The target was the DUF6818 domain-containing protein from Phytophthora, of which the sequence shown may be a single domain: MVQRGRRAGYHNYSVNEQMLLCTVAAEVKPLGRNMWEEVALEYNSRRGRSWLERDYDSLRRKFRNLYGKTKPTGNNDGFPPKLRPIALAHEVQYAIEMKGGAHVA

The starting binder was a nanobody, numbered sequentially from its first residue: QVQLVETGGGLVQPGGSLRLSCTASGFSLRIYQTTWYRQAPGKQRELVAVIKPITGRTNYTDSVRGRFTISRDNTKNMVYLQMNSLKPEDTAVYYCNVDGSESWGQGTQVTVSS

Modelled complex:
């Protein structure tokens, strides 16, 4: 049976939250935990007033979730709003890997 | 490979305008921070203008705020520096750079002289 319900600190990310996450990840291009803590500081300083504060682990896992989805085809800003964070996460992750020297294929 | 080329410099009178271009090949400027720097003879290279990835938030050094505008065209994969109300103290070689890379292009010369 599928478990249902929310625990404290667990919350789905809206499209706007996903876009901010991708934006901050692009600015930081994090390699490792310390840089993901930088992402969290910046994300939380810029989050919408009604948005939940997110720790670095939640942000890192959500970002991995985004770039783990199928990359939308195309290379412009014409994607539907729901697909834009996924497309950006793929581009940002590629740039992160280039920064780190791509140790794993 | 990260390769950036600066163009658009020239000789202009005080009060005039120029638009500099930064072009990239092999990567998308949309996901990098692009910074314009300038270096006048005998001076250290200084930051002029910044455009952040994705959202395009901008920032400027005080001496150019209100006169210079940095912008990005994602379709053309180009970043621009529109320079208005130019002054002799703006004379310098201008460089664009992404994410603080150690790789620098030749730059483009801007000379503001009566």
């Amino acid at each position: 049976m599928v478990q249902r319900g929310r625990r404290a600190g667990y919350h789905n990310y809206s499209v706007n939250e996903q876009m901010l996450l991708c934006t901050v990840a692009a600015e930081v291009k994090p390699l490792g935990r310390n840089m993901w803590e930088e992402v969290a500081l910046e994300y939380n300083s810029r989050r919408g007033r009604s948005w939940l504060e997110r720790d670095y682990d939640s942000l890192r896992r959500k970002f991995r979730n985004l770039y783990g989805k199928t990359k939308p085809t195309g290379n412009n800003d014409g994607f539907p709003p729901k697909l834009r964070p996924i497309a950006l996460a793929h581009e940002v992750q590629y740039a992160i890997e280039m920064k780190g020297g791509a140790h794993v294929a | 490979q990260v390769q950036l080329v600066e163009t658009g410099g020239g000789l202009v009178q005080p009060g005039g305008s120029l638009r500099l271009s930064c072009t990239a090949s092999g990567f998308s400027l949309r996901i990098y921070q692009t910074t314009w720097y300038r270096q006048a003879p005998g001076k250290q290279r200084e930051l002029v203008a910044v455009i952040k990835p994705i959202t395009g938030r901008t920032n400027y050094t005080d001496s150019v705020r209100g006169r210079f505008t940095i912008s990005r065209d994602n379709t053309k994969n180009m970043v621009y520096l529109q320079m208005n109300s130019l002054k002799p103290e703006d004379t310098a070689v201008y460089y664009c750079n992404v994410d603080g890379s150690e790789s620098w292009g030749q730059g483009t010369q801007v000379t503001v002289s009566s």

Every structure and every binding outcome described here was computed, and none was measured in the laboratory.

## Trial 1: K52N

This mutation replaced a long, positively charged lysine in CDR2 of the binder with a short, neutral asparagine. With K52N in place, the binder was predicted to underperform the template, meaning the best design so far, by a wide margin. K52 had made only light contact with the target's E27. N52 gave no reliable placement on the target, so no new contacts could be read. The loss of a positive charge near an acidic residue may have contributed. The starting nanobody remained the template.

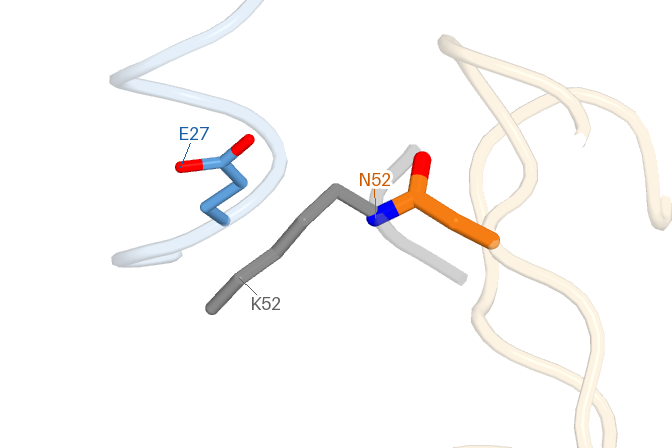
K52N in close-up with the target's E27; the old side chain is gray, the new one orange and the target blue. The close-ups each come from a single predicted structure, whose polar contacts are dashed; some don't hold up in repeat predictions, and the text doesn't count them.

## Trial 2: P53Y

The next mutation put a large aromatic tyrosine in place of a compact proline in CDR2. Predicted binding after P53Y was much weaker. In the template, P53 rested against A26 and E27 of the target. With Y53, the model no longer settled on a dependable arrangement. The added bulk was probably hard to accommodate where the small proline had fitted. The template was kept.

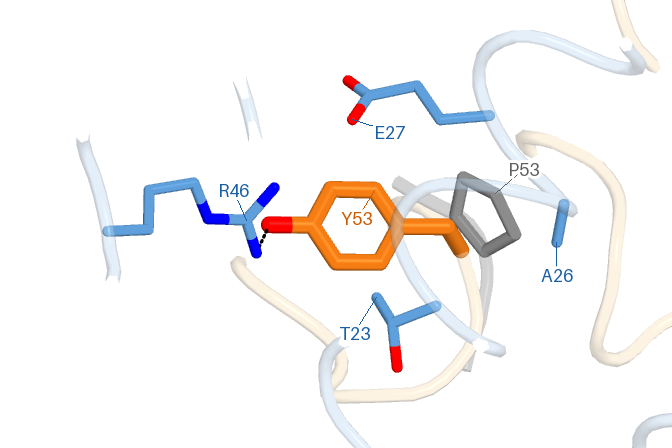
P53Y in close-up with the target's T23, A26, E27 and R46.

## Trial 3: T55S

This mutation removed one methyl group from a CDR2 side chain and kept its hydroxyl. Predicted binding of the binder after T55S was about on par with that of the template. T55 had packed against the target's T23, whereas S55 made only slight contact with T23, E27 and R46. The change in size was small, which may be why so little followed from it. The template was left as it was.

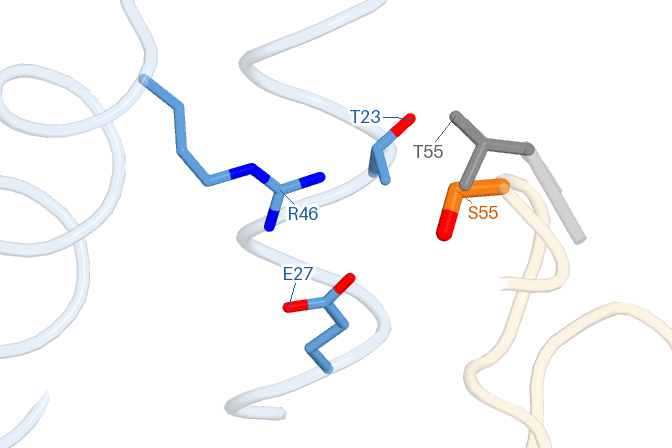
T55S in close-up with the target's T23, E27 and R46.

## Trial 4: I31H

Here a greasy isoleucine in CDR1 became a polar histidine. With I31H in place, the binder was predicted to fall far short of the template. I31 had packed against E91 and V92 of the target, while its backbone formed a hydrogen bond to the target's K29. No trustworthy pose was obtained with H31. A polar ring was probably a poor substitute for a hydrophobic side chain beside V92. The mutation was not carried forward.

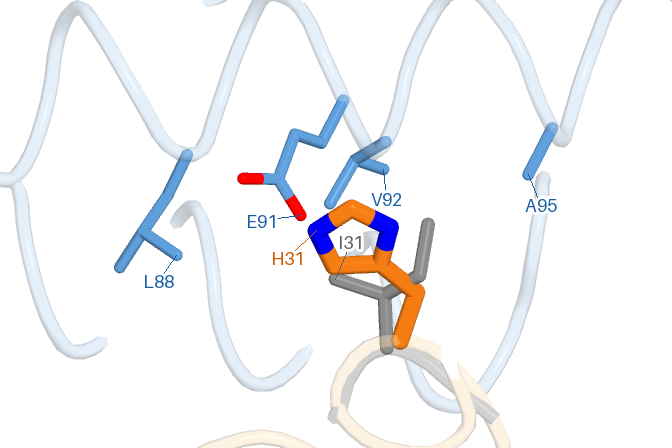
I31H, laid onto the earlier design's pose, with the target's L88, E91, V92 and A95.

## Trial 5: S28R

This mutation exchanged a small, neutral serine in CDR1 for a long, positively charged arginine. Predicted binding after S28R was about the same. S28 had only grazed the target's E91, and R28 did no more. Opposite charges might have been expected to attract here, but the model showed no firm contact between them, which fits the unchanged outcome. The template stayed in place.

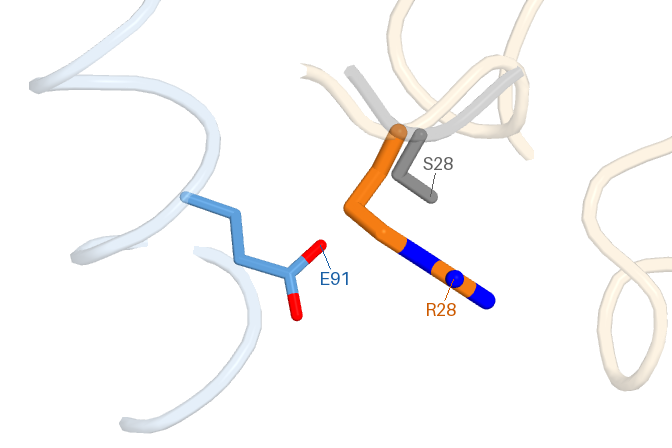
S28R in close-up with the target's E91.

## Trial 6: I54T

The mutation replaced a hydrophobic isoleucine in CDR2 with a smaller, more polar threonine. Binding of the binder after I54T was predicted to be far worse than that of the template. I54 had packed against T23, A26 and L88 of the target. With T54, the predicted complex lost its definition and offered no contacts to compare. The likely cost was hydrophobic surface, since A26 and L88 are both nonpolar. The template did not change.

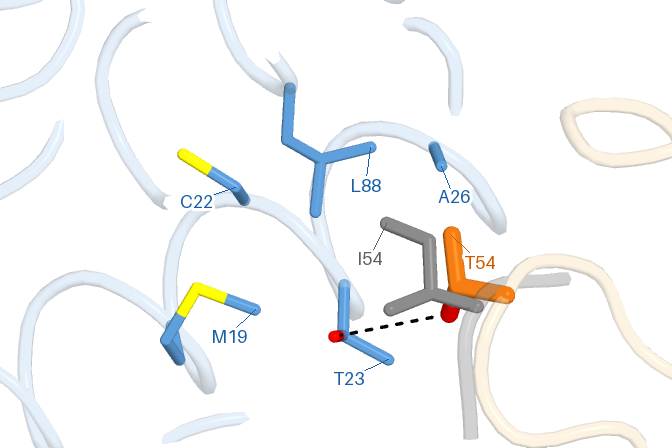
I54T in close-up with the target's M19, C22, T23, A26 and L88.

## Trial 7: Y32P

In CDR1, an aromatic tyrosine gave way to a small, rigid proline. With Y32P in place, the binder was predicted to do far worse than the template. Y32 had lain against K29 and A95 of the target. P32 left the model without a convincing pose. Proline has no aromatic ring with which to cover those two residues, and this may explain the drop. The template was retained.

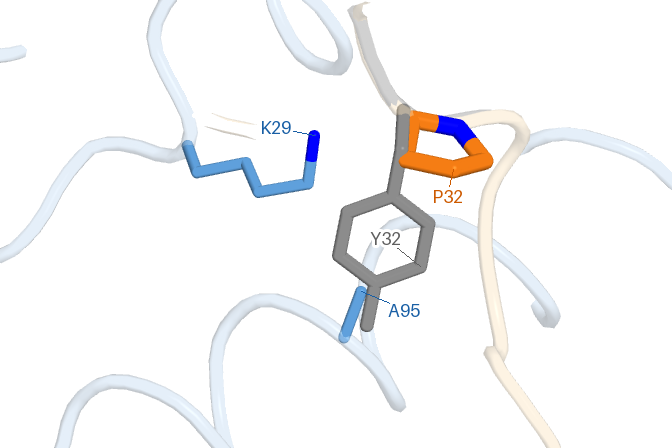
Y32P, laid onto the earlier design's pose, with the target's K29 and A95.

## Trial 8: K52G

This trial returned to K52 and removed its side chain altogether. Predicted binding after K52G was much weaker. The light contact between K52 and the target's E27 could not be followed further, because G52 yielded no dependable pose. Like asparagine, glycine carries no positive charge to set against E27, and this may again have counted against the mutation. The template stood.

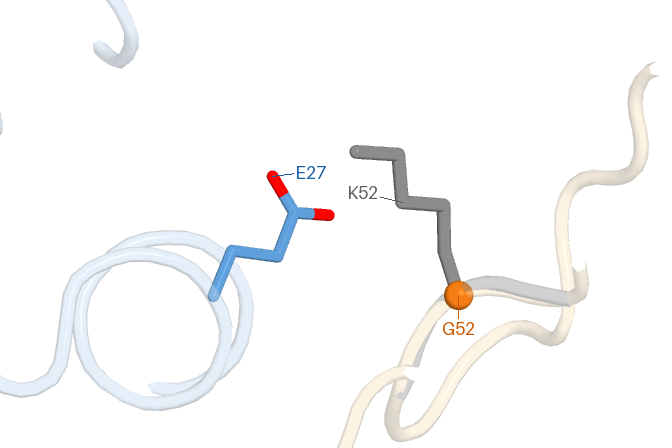
K52G, laid onto the earlier design's pose, with the target's E27.

## Trial 9: D99Y

The mutation replaced a negatively charged aspartate in CDR3 with a bulky, neutral tyrosine. Binding of the binder after D99Y was predicted to be far worse than that of the template. D99 had formed a salt bridge with the target's K29. Y99 cannot form one, and the prediction did not converge on a clear placement. Loss of the negative charge is the simplest explanation. The mutation was dropped.

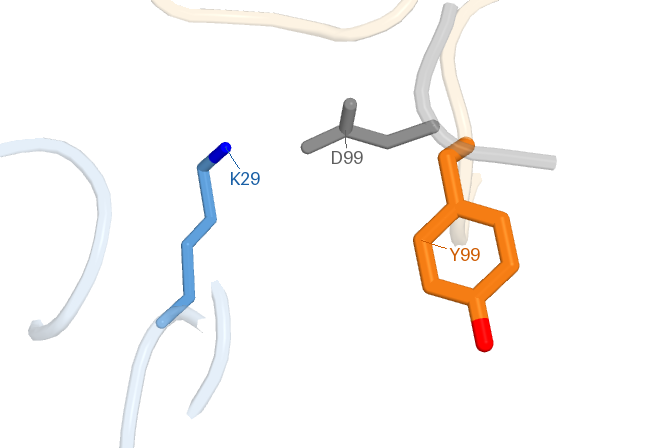
D99Y in close-up with the target's K29.

## Trial 10: I31L

At I31, isoleucine was now replaced by leucine, a hydrophobic side chain of the same size but different shape. With I31L in place, the binder was predicted to perform about as well as the template. The backbone hydrogen bond to the target's K29 remained, as did packing against E91. Contact with V92 was exchanged for contact with A95. The hydrophobic character was preserved, which probably accounts for the similar result. The template kept its isoleucine.

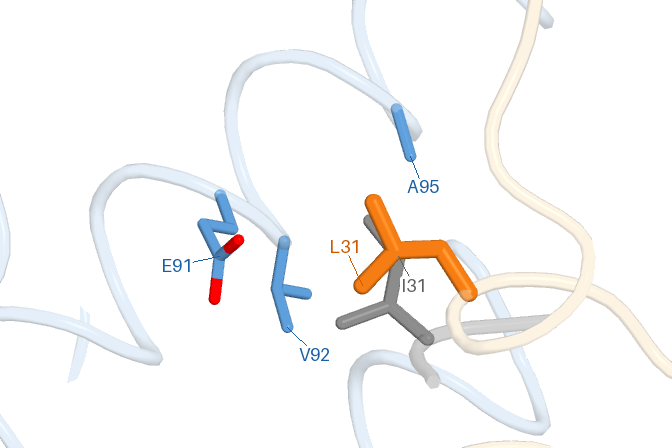
I31L in close-up with the target's E91, V92 and A95.

## Trial 11: Y32W

This mutation exchanged one aromatic side chain in CDR1 for a larger one. Predicted binding after Y32W was stronger. Y32 had packed against K29 and A95 of the target; W32 kept both contacts and added K99. The broader aromatic surface of tryptophan plausibly explains the gain. The design carrying W32 became the new template.

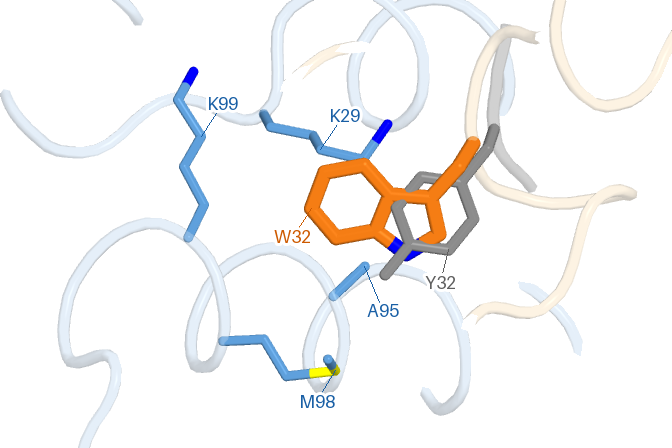
Y32W in close-up with the target's K29, A95, M98 and K99.

## Trial 12: K52Y

K52 was tested again, this time with a large aromatic tyrosine. Binding of the binder after K52Y was predicted to be far worse than that of the template. A pose could be read here, but the binder had shifted on the target. Y52 packed against E91 instead of lying near E27, and I54 lost its contact with the target's T23. As with the other two replacements, the positive charge near E27 was gone, which may have mattered. The template was unchanged.

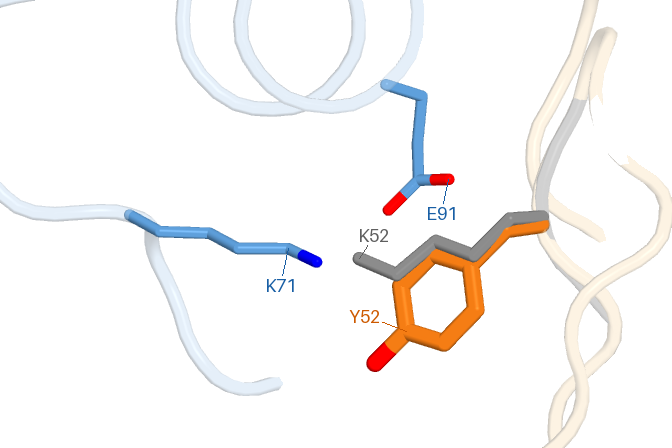
K52Y, with the old binder laid onto the new pose, and the target's K71 and E91.

## Trial 13: W32I

The tryptophan now in the template was replaced by isoleucine, which is hydrophobic but not aromatic. With W32I in place, the binder was predicted to trail the template by a wide margin. W32 had packed against K29, A95 and K99 of the target, and I32 gave no pose firm enough to interpret. Greasiness alone was apparently not sufficient here; the loss of the large aromatic ring is the probable cause. W32 was kept.

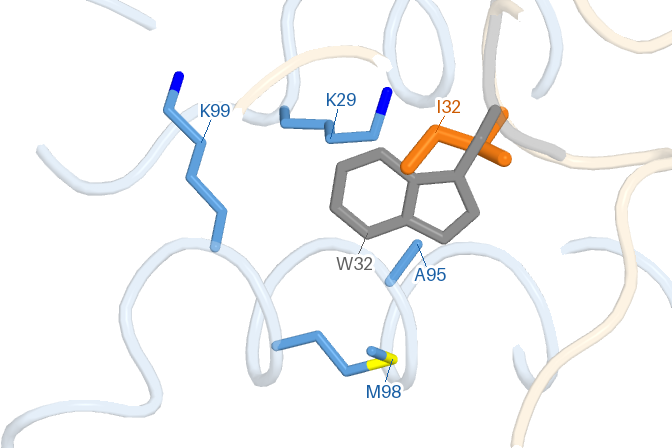
W32I in close-up with the target's K29, A95, M98 and K99.

## Trial 14: Q33N

This mutation shortened a CDR1 side chain by one carbon and kept its amide group. Predicted binding after Q33N was stronger. Q33 had made no steady contact with the target, whereas the side chain of N33 formed a hydrogen bond to the backbone of the target's E27. Elsewhere, the binder's D99 now also packed against K29. The new hydrogen bond is a reasonable explanation, although the change at D99 may have contributed. N33 joined W32 in the template.

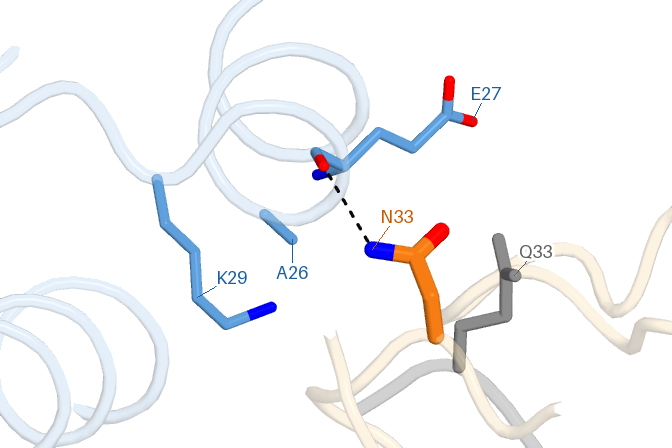
Q33N in close-up with the target's A26, E27 and K29.

## Trial 15: F27Y

Here a phenylalanine in CDR1 gained a hydroxyl group. Binding of the binder after F27Y was predicted to be about on par with that of the template. Both F27 and Y27 packed against the target's M98. The aromatic ring was retained, and the added hydroxyl brought no new contact, which is consistent with the result. The template kept F27.

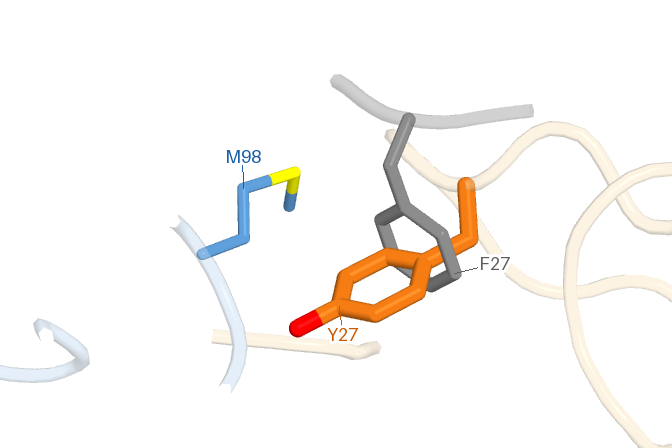
F27Y in close-up with the target's M98.

## Trial 16: I31F

This mutation replaced I31 with a larger, aromatic phenylalanine. With I31F in place, the binder was predicted to outperform the template. The backbone hydrogen bond to the target's K29 and the packing against E91 persisted. F31 gained L88 but gave up V92 and A95. Elsewhere, R57 packed against the target's R46 and D99 formed a salt bridge with K99, while R30 lost its salt bridge with E91. The larger hydrophobic surface may have helped, but the contacts do not show which change mattered most. F31 was carried forward.

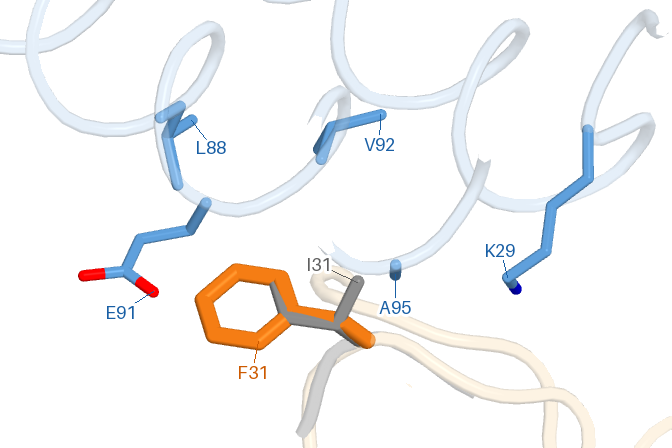
I31F in close-up with the target's K29, L88, E91, V92 and A95.

## The final design

The best design overall combined I31F, Y32W and Q33N, and its predicted binding was far better than that of the starting nanobody: QVQLVETGGGLVQPGGSLRLSCTASGFSLRFWNTTWYRQAPGKQRELVAVIKPITGRTNYTDSVRGRFTISRDNTKNMVYLQMNSLKPEDTAVYYCNVDGSESWGQGTQVTVSS

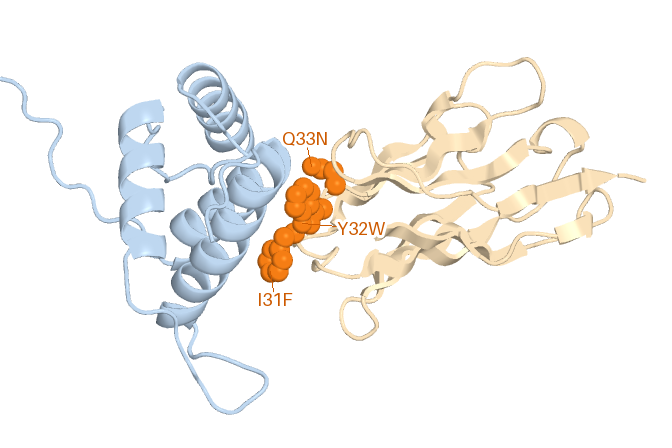
The whole final complex, with the target pale blue, the binder pale orange and the side chains that differ from the start shown as orange spheres.

## What this target wants from a binder

The predictions favor a binder that sets hydrophobic and aromatic side chains against the target's helices and places charges opposite its lysines and acidic residues. In CDR1, position 31 should be hydrophobic: leucine matched isoleucine, phenylalanine did better and histidine did far worse. Position 32 calls for a large aromatic side chain, with tryptophan preferred to tyrosine; proline and isoleucine are best avoided. Asparagine suits position 33, where it can reach the backbone of E27.

In CDR2, K52 is best left alone, since asparagine, glycine and tyrosine all fared far worse in the predictions. A positive charge near E27 is the likely need. P53 and I54 also appear important, the first compact and the second hydrophobic, although each was tested with only one replacement. In CDR3, a negative charge at position 99 can pair with K29 and K99, and tyrosine there is to be avoided.

Positions 27, 28 and 55 tolerated the single changes tried, so they offer freedom more than clear gains.